# Minibinder design against a Rotaria DZF domain-containing protein

Target sequence: MNFFLCLGHSNWFTRCMFNHNNNLIVLRLLRHLQYIQTPLSYLNLWCLVLLVHKCQFQPINSITTLFRAVFTCLSCGILLPNKVGPGIIDPCEKDLADAADYLTNEQRSNITIYAQNIVRLIAFEQFDKIFSRDPQFSIRH

Starting binder sequence: MERSEKVEKLVKAAREIGKRLGWSEEELAELAQRIAEEVVDKHPDEDDPYFVVYVHLLLAANR

Backbone model:
């Protein structure tokens, strides 16, 4: 990683995330979902930050609305394989590159299917099923 | 709905959610009130305040 790019990403992170408490809370929730080994674990931290930033421009920027928007975005297919989805655009890169370019087609599909399930669970307020370790959602080798 | 009624409903929810998340009754005695008040006061625009209560309890356990 380029040292100057790290400094640019850190400054961008501070301006966009650190001063917005709801964004940080949602980011911590996404990290929890990675900790319990869901398909969200395929995404690196920078991809999670970019997703939250992309989704923060809602009419009502609340914790619930932002969390739902992240999974709605993924469920709509931004990561679909074979260039079907546009990916997660990194505004800090000159070429507007897909920050998730490292993902395999299978990983992209698994994240999308997972997000579709999470959107349904949010709609039915099944929060225990979202945040508990569930063999159905766990990535295994 | 009055602030006190909103807080009381969320305290009840926080105690139930907290038990499911593994918090002891003694831990919840003060924590549930603090979280309920924070949600009502700092997150008045939430369409699902029970989710926000859940989130605060979950993240507090992970510190």
């Amino acid at each position: 990683m380029n040292f100057f790019l790290c400094l640019g990403h850190s400054n961008w992170f501070t301006r966009c995330m650190f001063n917005h408490n709801n964004n940080l809370i949602v980011l911590r929730l996404l990290r929890h979902l990675q900790y319990i080994q869901t398909p969200l674990s395929y995404l690196n931290l920078w991809c999670l930050v970019l997703l939250v930033h992309k989704c923060q421009f809602q009419p009502i920027n609340s914790i619930t609305t932002l969390f739902r928007a992240v999974f709605t975005c993924l469920s709509c297919g931004i990561l679909l394989p074979n260039k079907v989805g546009p990916g997660i655009i990194d505004p800090c890169e000159k070429d507007l590159a897909d920050a998730a370019d490292y993902l395999t087609n299978e990983q992209r599909s698994n994240i999308t299917i997972y997000a579709q399930n999470i959107v349904r669970l949010i709609a039915f307020e099944q929060f225990d099923k979202i945040f508990s370790r569930d063999p159905q959602f766990s990535i295994r080798h | 709905m009055e602030r006190s009624e909103k807080v009381e409903k969320l305290v009840k929810a926080a105690r139930e959610i907290g038990k499911r998340l593994g918090w002891s009754e003694e831990e919840l005695a003060e924590l549930a009130q603090r979280i309920a008040e924070e949600v009502v006061d700092k997150h008045p625009d939430e369409d699902d305040p029970y989710f926000v209560v859940y989130v605060h309890l979950l993240l507090a356990a992970n510190r």

The target was a DZF domain-containing protein from an unclassified Rotaria, possibly a single domain of it, and the binder was a 63-residue minibinder. All structures were computer models, and the effects on binding were predicted from them rather than measured.

The site centred on a hydrophobic patch formed by target L29, I63, F67, F127 and F131, with R28, H32, E125 and D128 around it. Helix 3 of the starting binder lay across this patch, while the preceding loop met target S62, I63 and T64. Each round mutated the baseline, meaning the best design up to that point.

Round 1. L58F enlarged a leucine in binder helix 3 that rested against target H32 and F131. The mutation was predicted to be strongly deleterious and was dropped. The variant could not be placed reliably on the target, so there were no new contacts to examine. The ring may have been too bulky for the space the leucine filled.

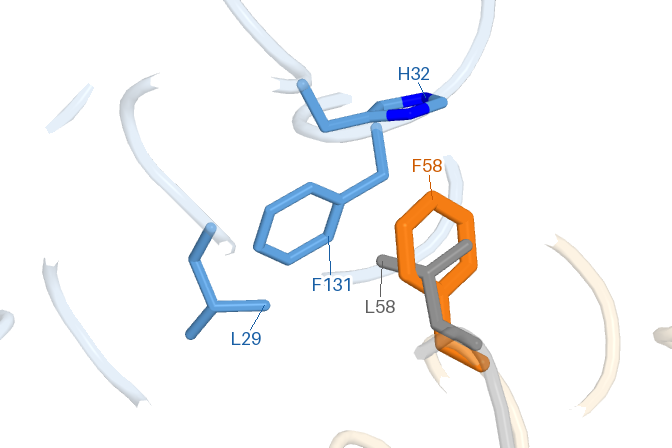
Binder L58F with target L29, H32 and F131, showing the old side chain in gray, the new one in orange and target residues in blue. Each close-up shows one of several predicted models, with close polar atoms joined by dashes; only those that persist from model to model count as bonds in the text.

Round 2. L58I and N62Y were made together in helix 3, where L58 touched target H32 and F131 and N62 hydrogen-bonded to that histidine. The variant was expected to be a weaker binder, and the baseline stood. I58 kept the leucine's partners, while Y62 lay against target H32 and Y35 without the hydrogen bond. Either that loss or the altered branching at position 58 could have been responsible.

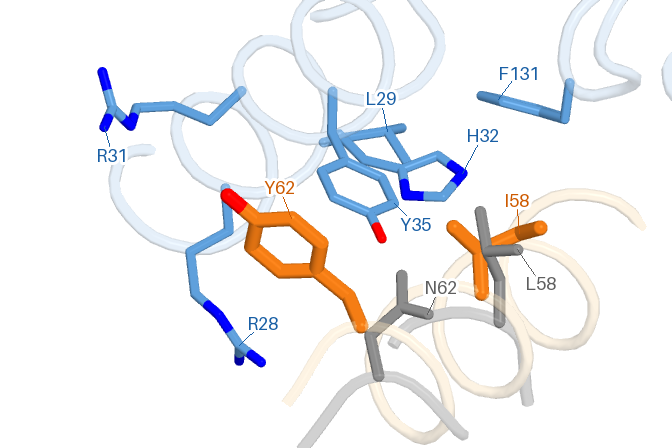
Binder L58I and N62Y with nearby target residues, including H32, Y35 and F131.

Round 3. R20M replaced a helix 1 arginine that formed a salt bridge with target D128, and V55Q replaced a helix 3 valine in contact with target L29. Together they were predicted to be highly deleterious, and neither was kept. No dependable model of the complex emerged. Removing a charge pair and putting an amide against a leucine were both plausible costs, but their effects could not be separated.

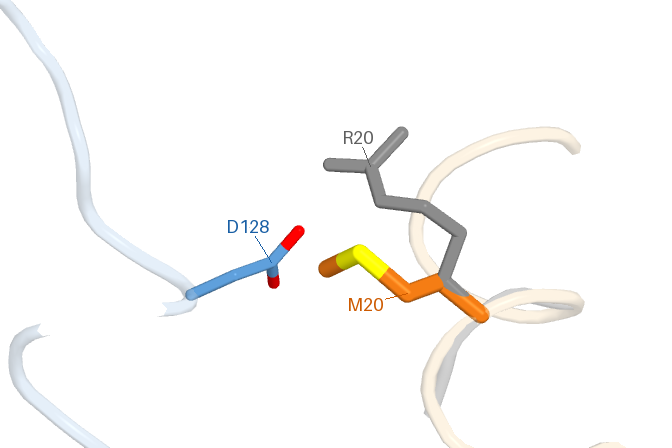
Binder R20M near target D128, with the variant overlaid on the baseline pose.

Round 4. Y54F removed the hydroxyl from a helix 3 tyrosine that lay against target F127, D128 and F131 and hydrogen-bonded to the aspartate. A much weaker binder was expected, so the tyrosine stayed. The variant's position on the target was uncertain. Because the ring was preserved, the result suggested that the hydroxyl's bond to D128 was an important anchor.

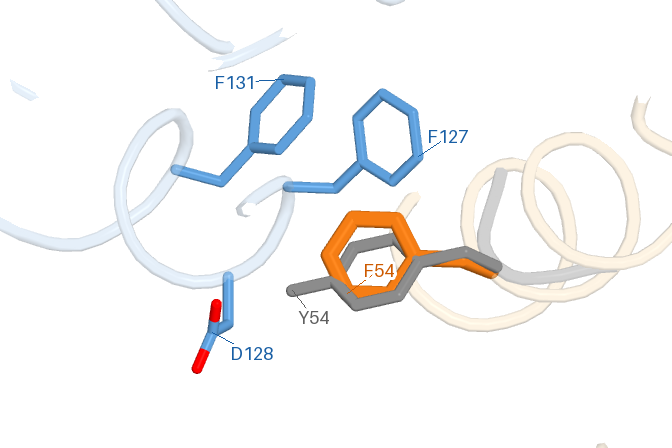
Binder Y54F beside target F127, D128 and F131.

Round 5. L59K put a positive charge in helix 3, where the leucine contacted target R28 and L29 and its backbone hydrogen-bonded to R28. This was predicted to be strongly deleterious and was discarded. Modelling gave no trustworthy binding arrangement. Lysine probably made a poor substitute for the leucine's nonpolar packing, and repulsion from R28 may have added to the cost.

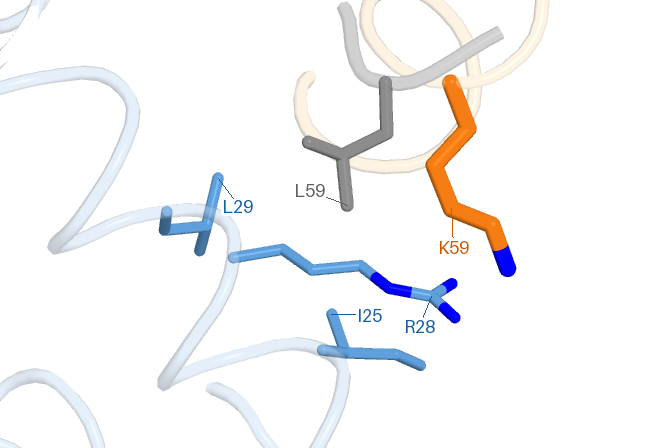
Binder L59K beside target I25, R28 and L29.

Round 6. H43Y changed a histidine in the loop before helix 3 that only grazed target N22 and I63. The variant was expected to be a stronger binder and became the baseline. Y43 hydrogen-bonded to target N21 and settled against I63. Fuller contact at this edge of the site may have helped in this background, although the comparison did not show that tyrosine itself was required.

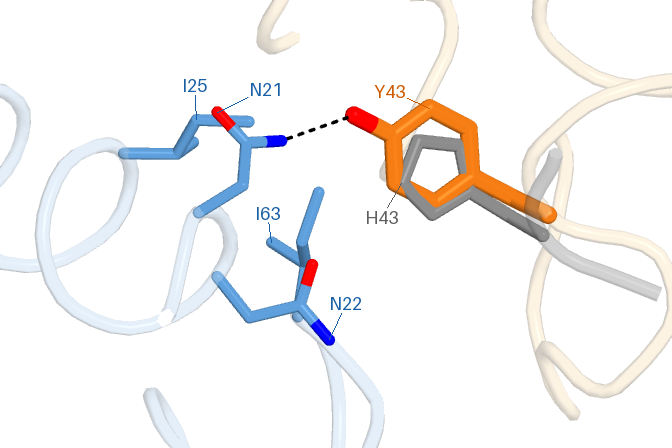
Binder H43Y with target N21, N22, I25 and I63.

Round 7. D48N neutralized a loop aspartate that touched target T64 and sat close to the negatively charged target E125. The mutation was predicted to be beneficial and was carried forward with H43Y. N48 retained the T64 contact. Since asparagine and aspartate are nearly the same size, relief of charge repulsion was the likely explanation.

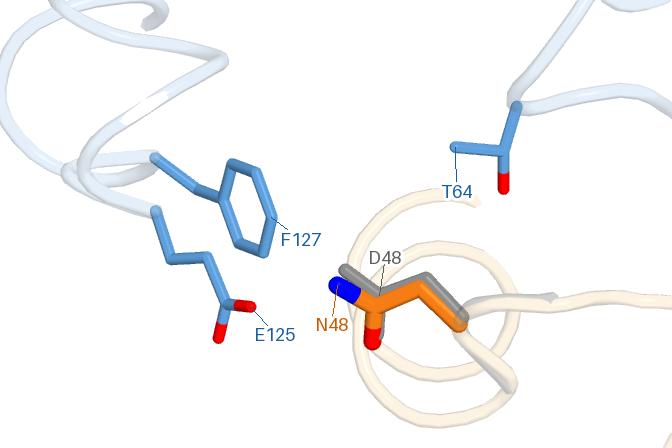
Binder D48N with target T64, E125 and F127.

Round 8. L59E introduced a negative charge in place of the helix 3 leucine that leaned on target R28 and L29. The variant was expected to be a far weaker binder and was set aside. E59 formed a salt bridge with R28 but lost the leucine's packing, while binder F51 gained contact with target I63. As with lysine, a charged side chain apparently could not replace the hydrophobic contact, even when its charge complemented the target.

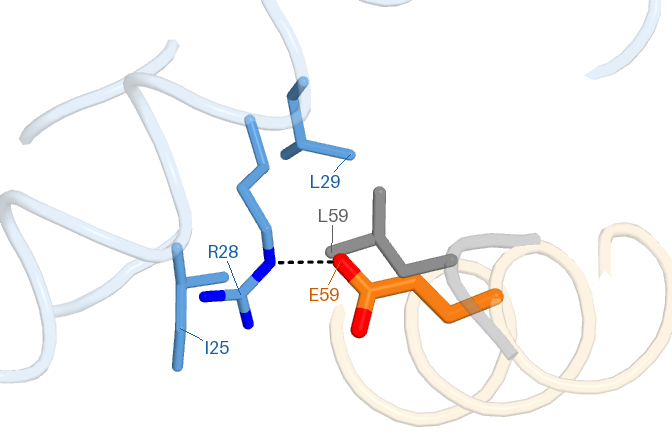
Binder L59E with target I25, R28 and L29.

Round 9. F51N and Y54A removed two aromatic rings from helix 3. F51 had touched target L29, T64, F67, F127 and F131, while Y54 had contacted target F127, D128 and F131 and hydrogen-bonded to D128. The pair was predicted to be severely deleterious, leaving the baseline unchanged. No reliable complex was obtained. The loss of so much surface against the hydrophobic patch was a likely cause, though each mutation's share was unknown.

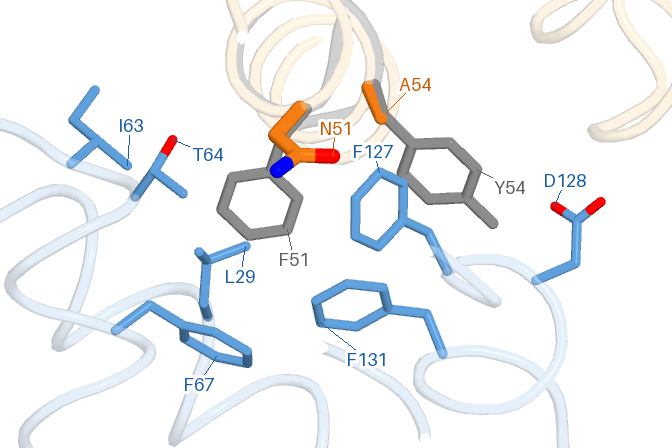
Binder F51N and Y54A overlaid on the baseline pose, with target residues including F67, F127, D128 and F131.

Round 10. E46D shortened a loop glutamate that lay against target S62 and I63 and hydrogen-bonded to T64 and to the backbone of I63 and T64. A stronger binder was expected, and E46D joined the baseline. D46 kept those hydrogen bonds and added one to S62, a bond the glutamate had also shown in the starting model. The shorter, less flexible side chain may have held its carboxylate more precisely against the start of this target helix.

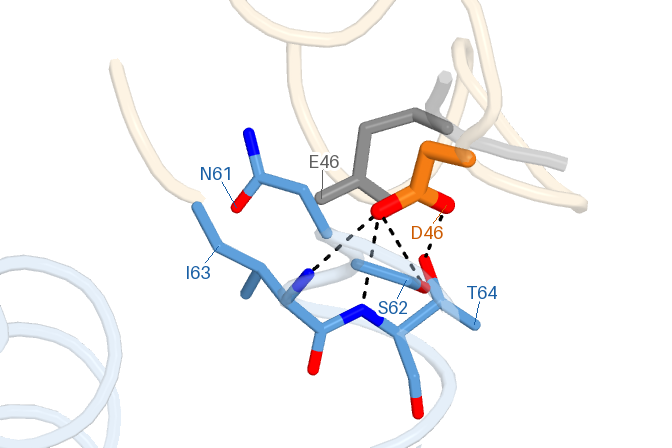
Binder E46D with target N61, S62, I63 and T64.

Round 11. E25P changed a helix 2 residue with no consistent target contact, and D47P changed a loop residue that formed a salt bridge with target R68. The combination was predicted to be beneficial, and both prolines were kept. P47 gave up the salt bridge and rested on target T64, while P25 made no lasting contact. Proline at position 47 may have stiffened the loop in a suitable shape, but neither mutation was tested alone.

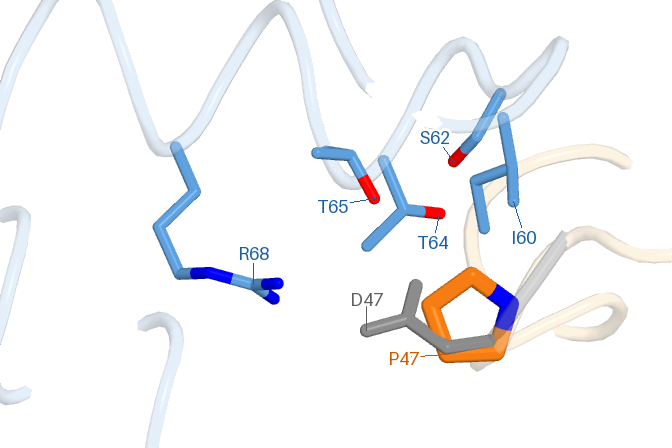
Binder D47P with target I60, S62, T64, T65 and R68.

Round 12. R63K exchanged the binder's last residue, which had no persistent contact with the target, for another basic one. The change was predicted to be roughly neutral and was not adopted. K63 did not engage the target steadily either, consistent with a chain end that contributed little to the interface.

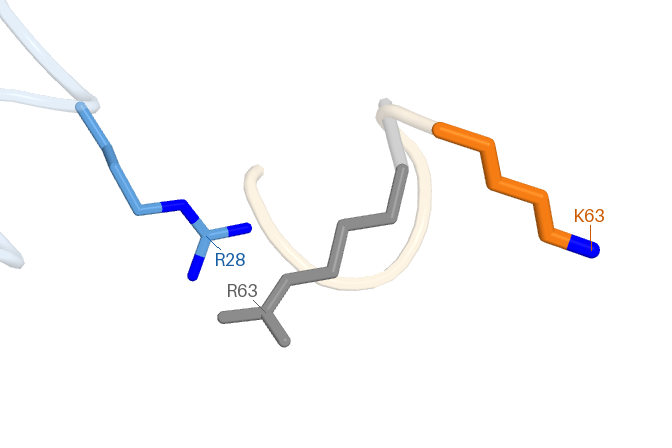
Binder R63K shown with target R28.

Round 13. L59E was made again, now on the baseline that included E46D and the prolines. Here L59 contacted target R28 and L29, with a backbone hydrogen bond to R28. The variant was expected to be a weaker binder, so leucine was retained. E59 again traded those contacts for a salt bridge with R28, supporting the inference that nonpolar packing mattered more. The contacts did not explain why the penalty was smaller than in round 8.

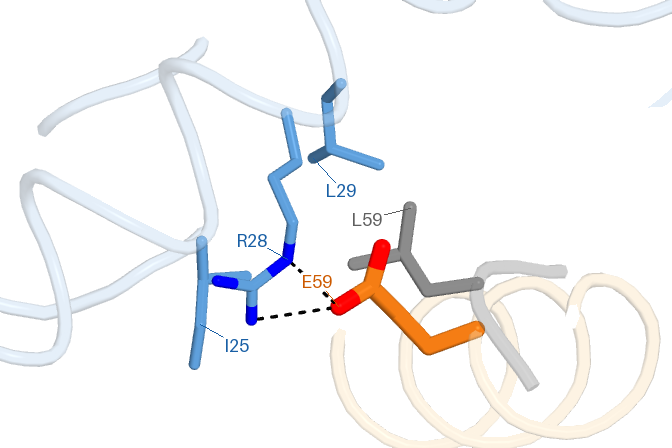
Binder L59E next to target I25, R28 and L29.

Round 14. V55F enlarged the helix 3 valine that touched target L29, and R63K altered the terminal residue that had no regular partner. The pair was predicted to be strongly deleterious and was dropped. The variant's placement was unresolved. Because R63K alone had been about neutral on this baseline, V55F was the probable cause, perhaps because its ring crowded a closely fitted part of the interface.

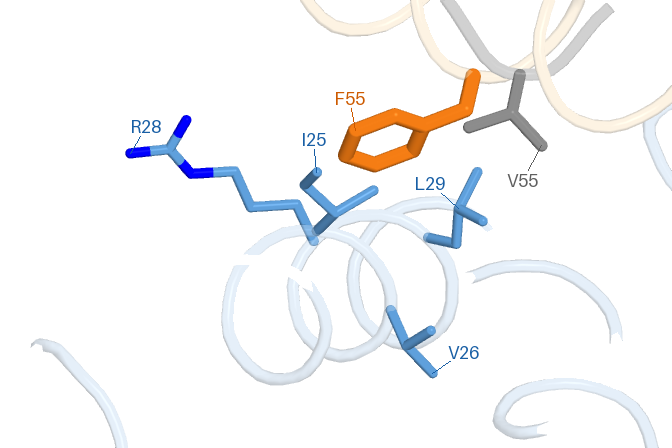
Binder V55F with target I25, V26, R28 and L29.

Round 15. Y54L substituted an aliphatic side chain for the helix 3 tyrosine that sat against target F127, D128 and F131 and hydrogen-bonded to D128. This variant was expected to be a much weaker binder and was not kept. L54 still touched both phenylalanines but no longer reached D128. A hydrogen bond between binder N48 and target E125, present in the baseline by this stage, also disappeared. Together with Y54F, this suggested that hydrophobic contact alone was insufficient at position 54.

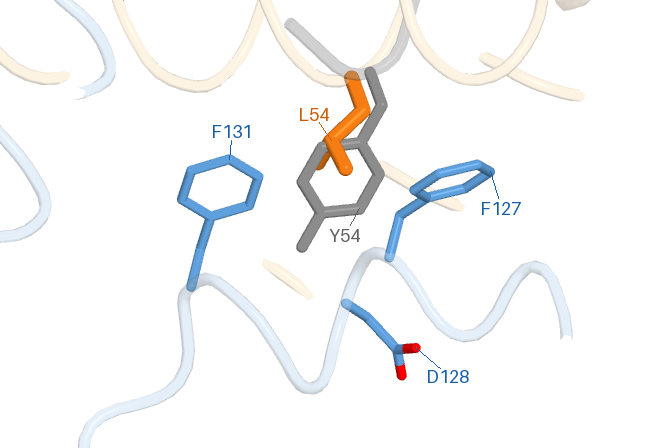
Binder Y54L with target F127, D128 and F131.

Round 16. Y43S shrank the loop tyrosine, which in this baseline hydrogen-bonded to target N22 and lay against N61 and I63. The mutation was predicted to be essentially neutral, and Y43 remained. S43 only brushed target I63, and hydrogen bonds were lost from the binder's K42 backbone to target N61 and from binder N48 to target E125. Meanwhile, binder D46 and P47 gained packing against target T64 and T65, respectively. The loop may have compensated by shifting, but the contacts did not fully explain why tyrosine had outperformed histidine yet only matched serine.

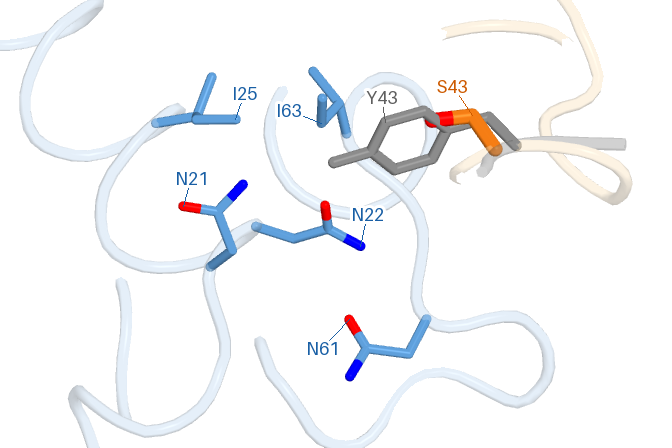
Binder Y43S with target N21, N22, I25, N61 and I63.

Round 17. D46Y placed an aromatic ring in the loop where the aspartate hydrogen-bonded to target S62 and T64 and to the backbone of I63 and T64. The effect was predicted to be highly deleterious, and the baseline held. No convincing bound arrangement was found. Tyrosine presumably could not reproduce the bonds that either acidic residue had made, and it may also have been too large.

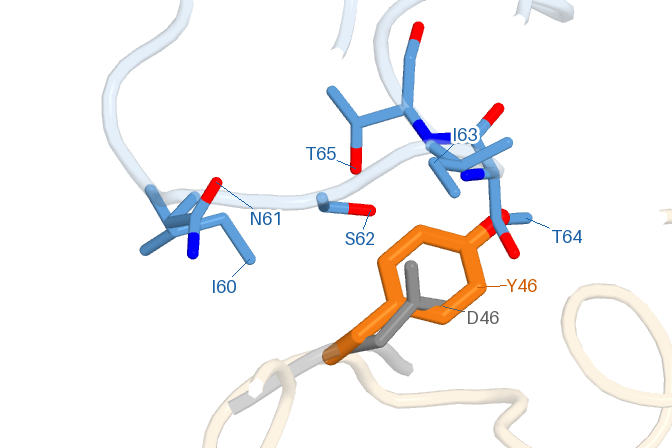
Binder D46Y overlaid on the baseline pose, with target residues I60 through T65.

The best design overall was the baseline from round 11, carrying E25P, H43Y, E46D, D47P and D48N. It was expected to be a much stronger binder than the starting design, and its interface was modelled with confidence.

Final binder sequence: MERSEKVEKLVKAAREIGKRLGWSPEELAELAQRIAEEVVDKYPDDPNPYFVVYVHLLLAANR

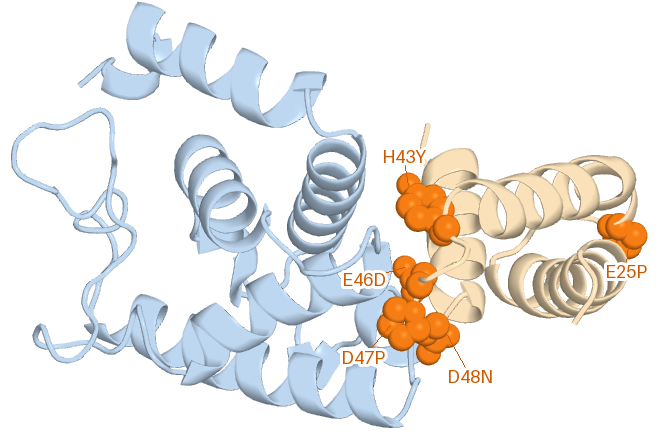
The final complex, with the target in pale blue, the binder in pale orange and side chains that differ from the start as orange spheres.

Against this target, the predictions favored a closely fitted, mostly hydrophobic face on binder helix 3. It held F51 over the central patch, a small nonpolar V55 against target L29, L58 against target H32 and F131, and L59 against target R28 and L29. Position 54 called for tyrosine, whose hydroxyl reached target D128. Aromatic bulk at 55 or 58, either charge at 59 and loss of the hydroxyl at 54 were all disfavored. Binder F51, the R20 salt bridge to target D128 and the N62 hydrogen bond to target H32 also appeared worth preserving, though they were changed only in paired mutations.

The predicted gains all involved the loop before helix 3. There the models favored a short acidic side chain at 46, rather than an aromatic one, to bond with target S62 through T64, and a neutral amide at 48 rather than a negative charge near target E125. Proline at 47 was favored in combination with E25P. Binder position 43 accepted tyrosine or serine in the final background, and the choice of arginine or lysine at binder position 63 made little predicted difference.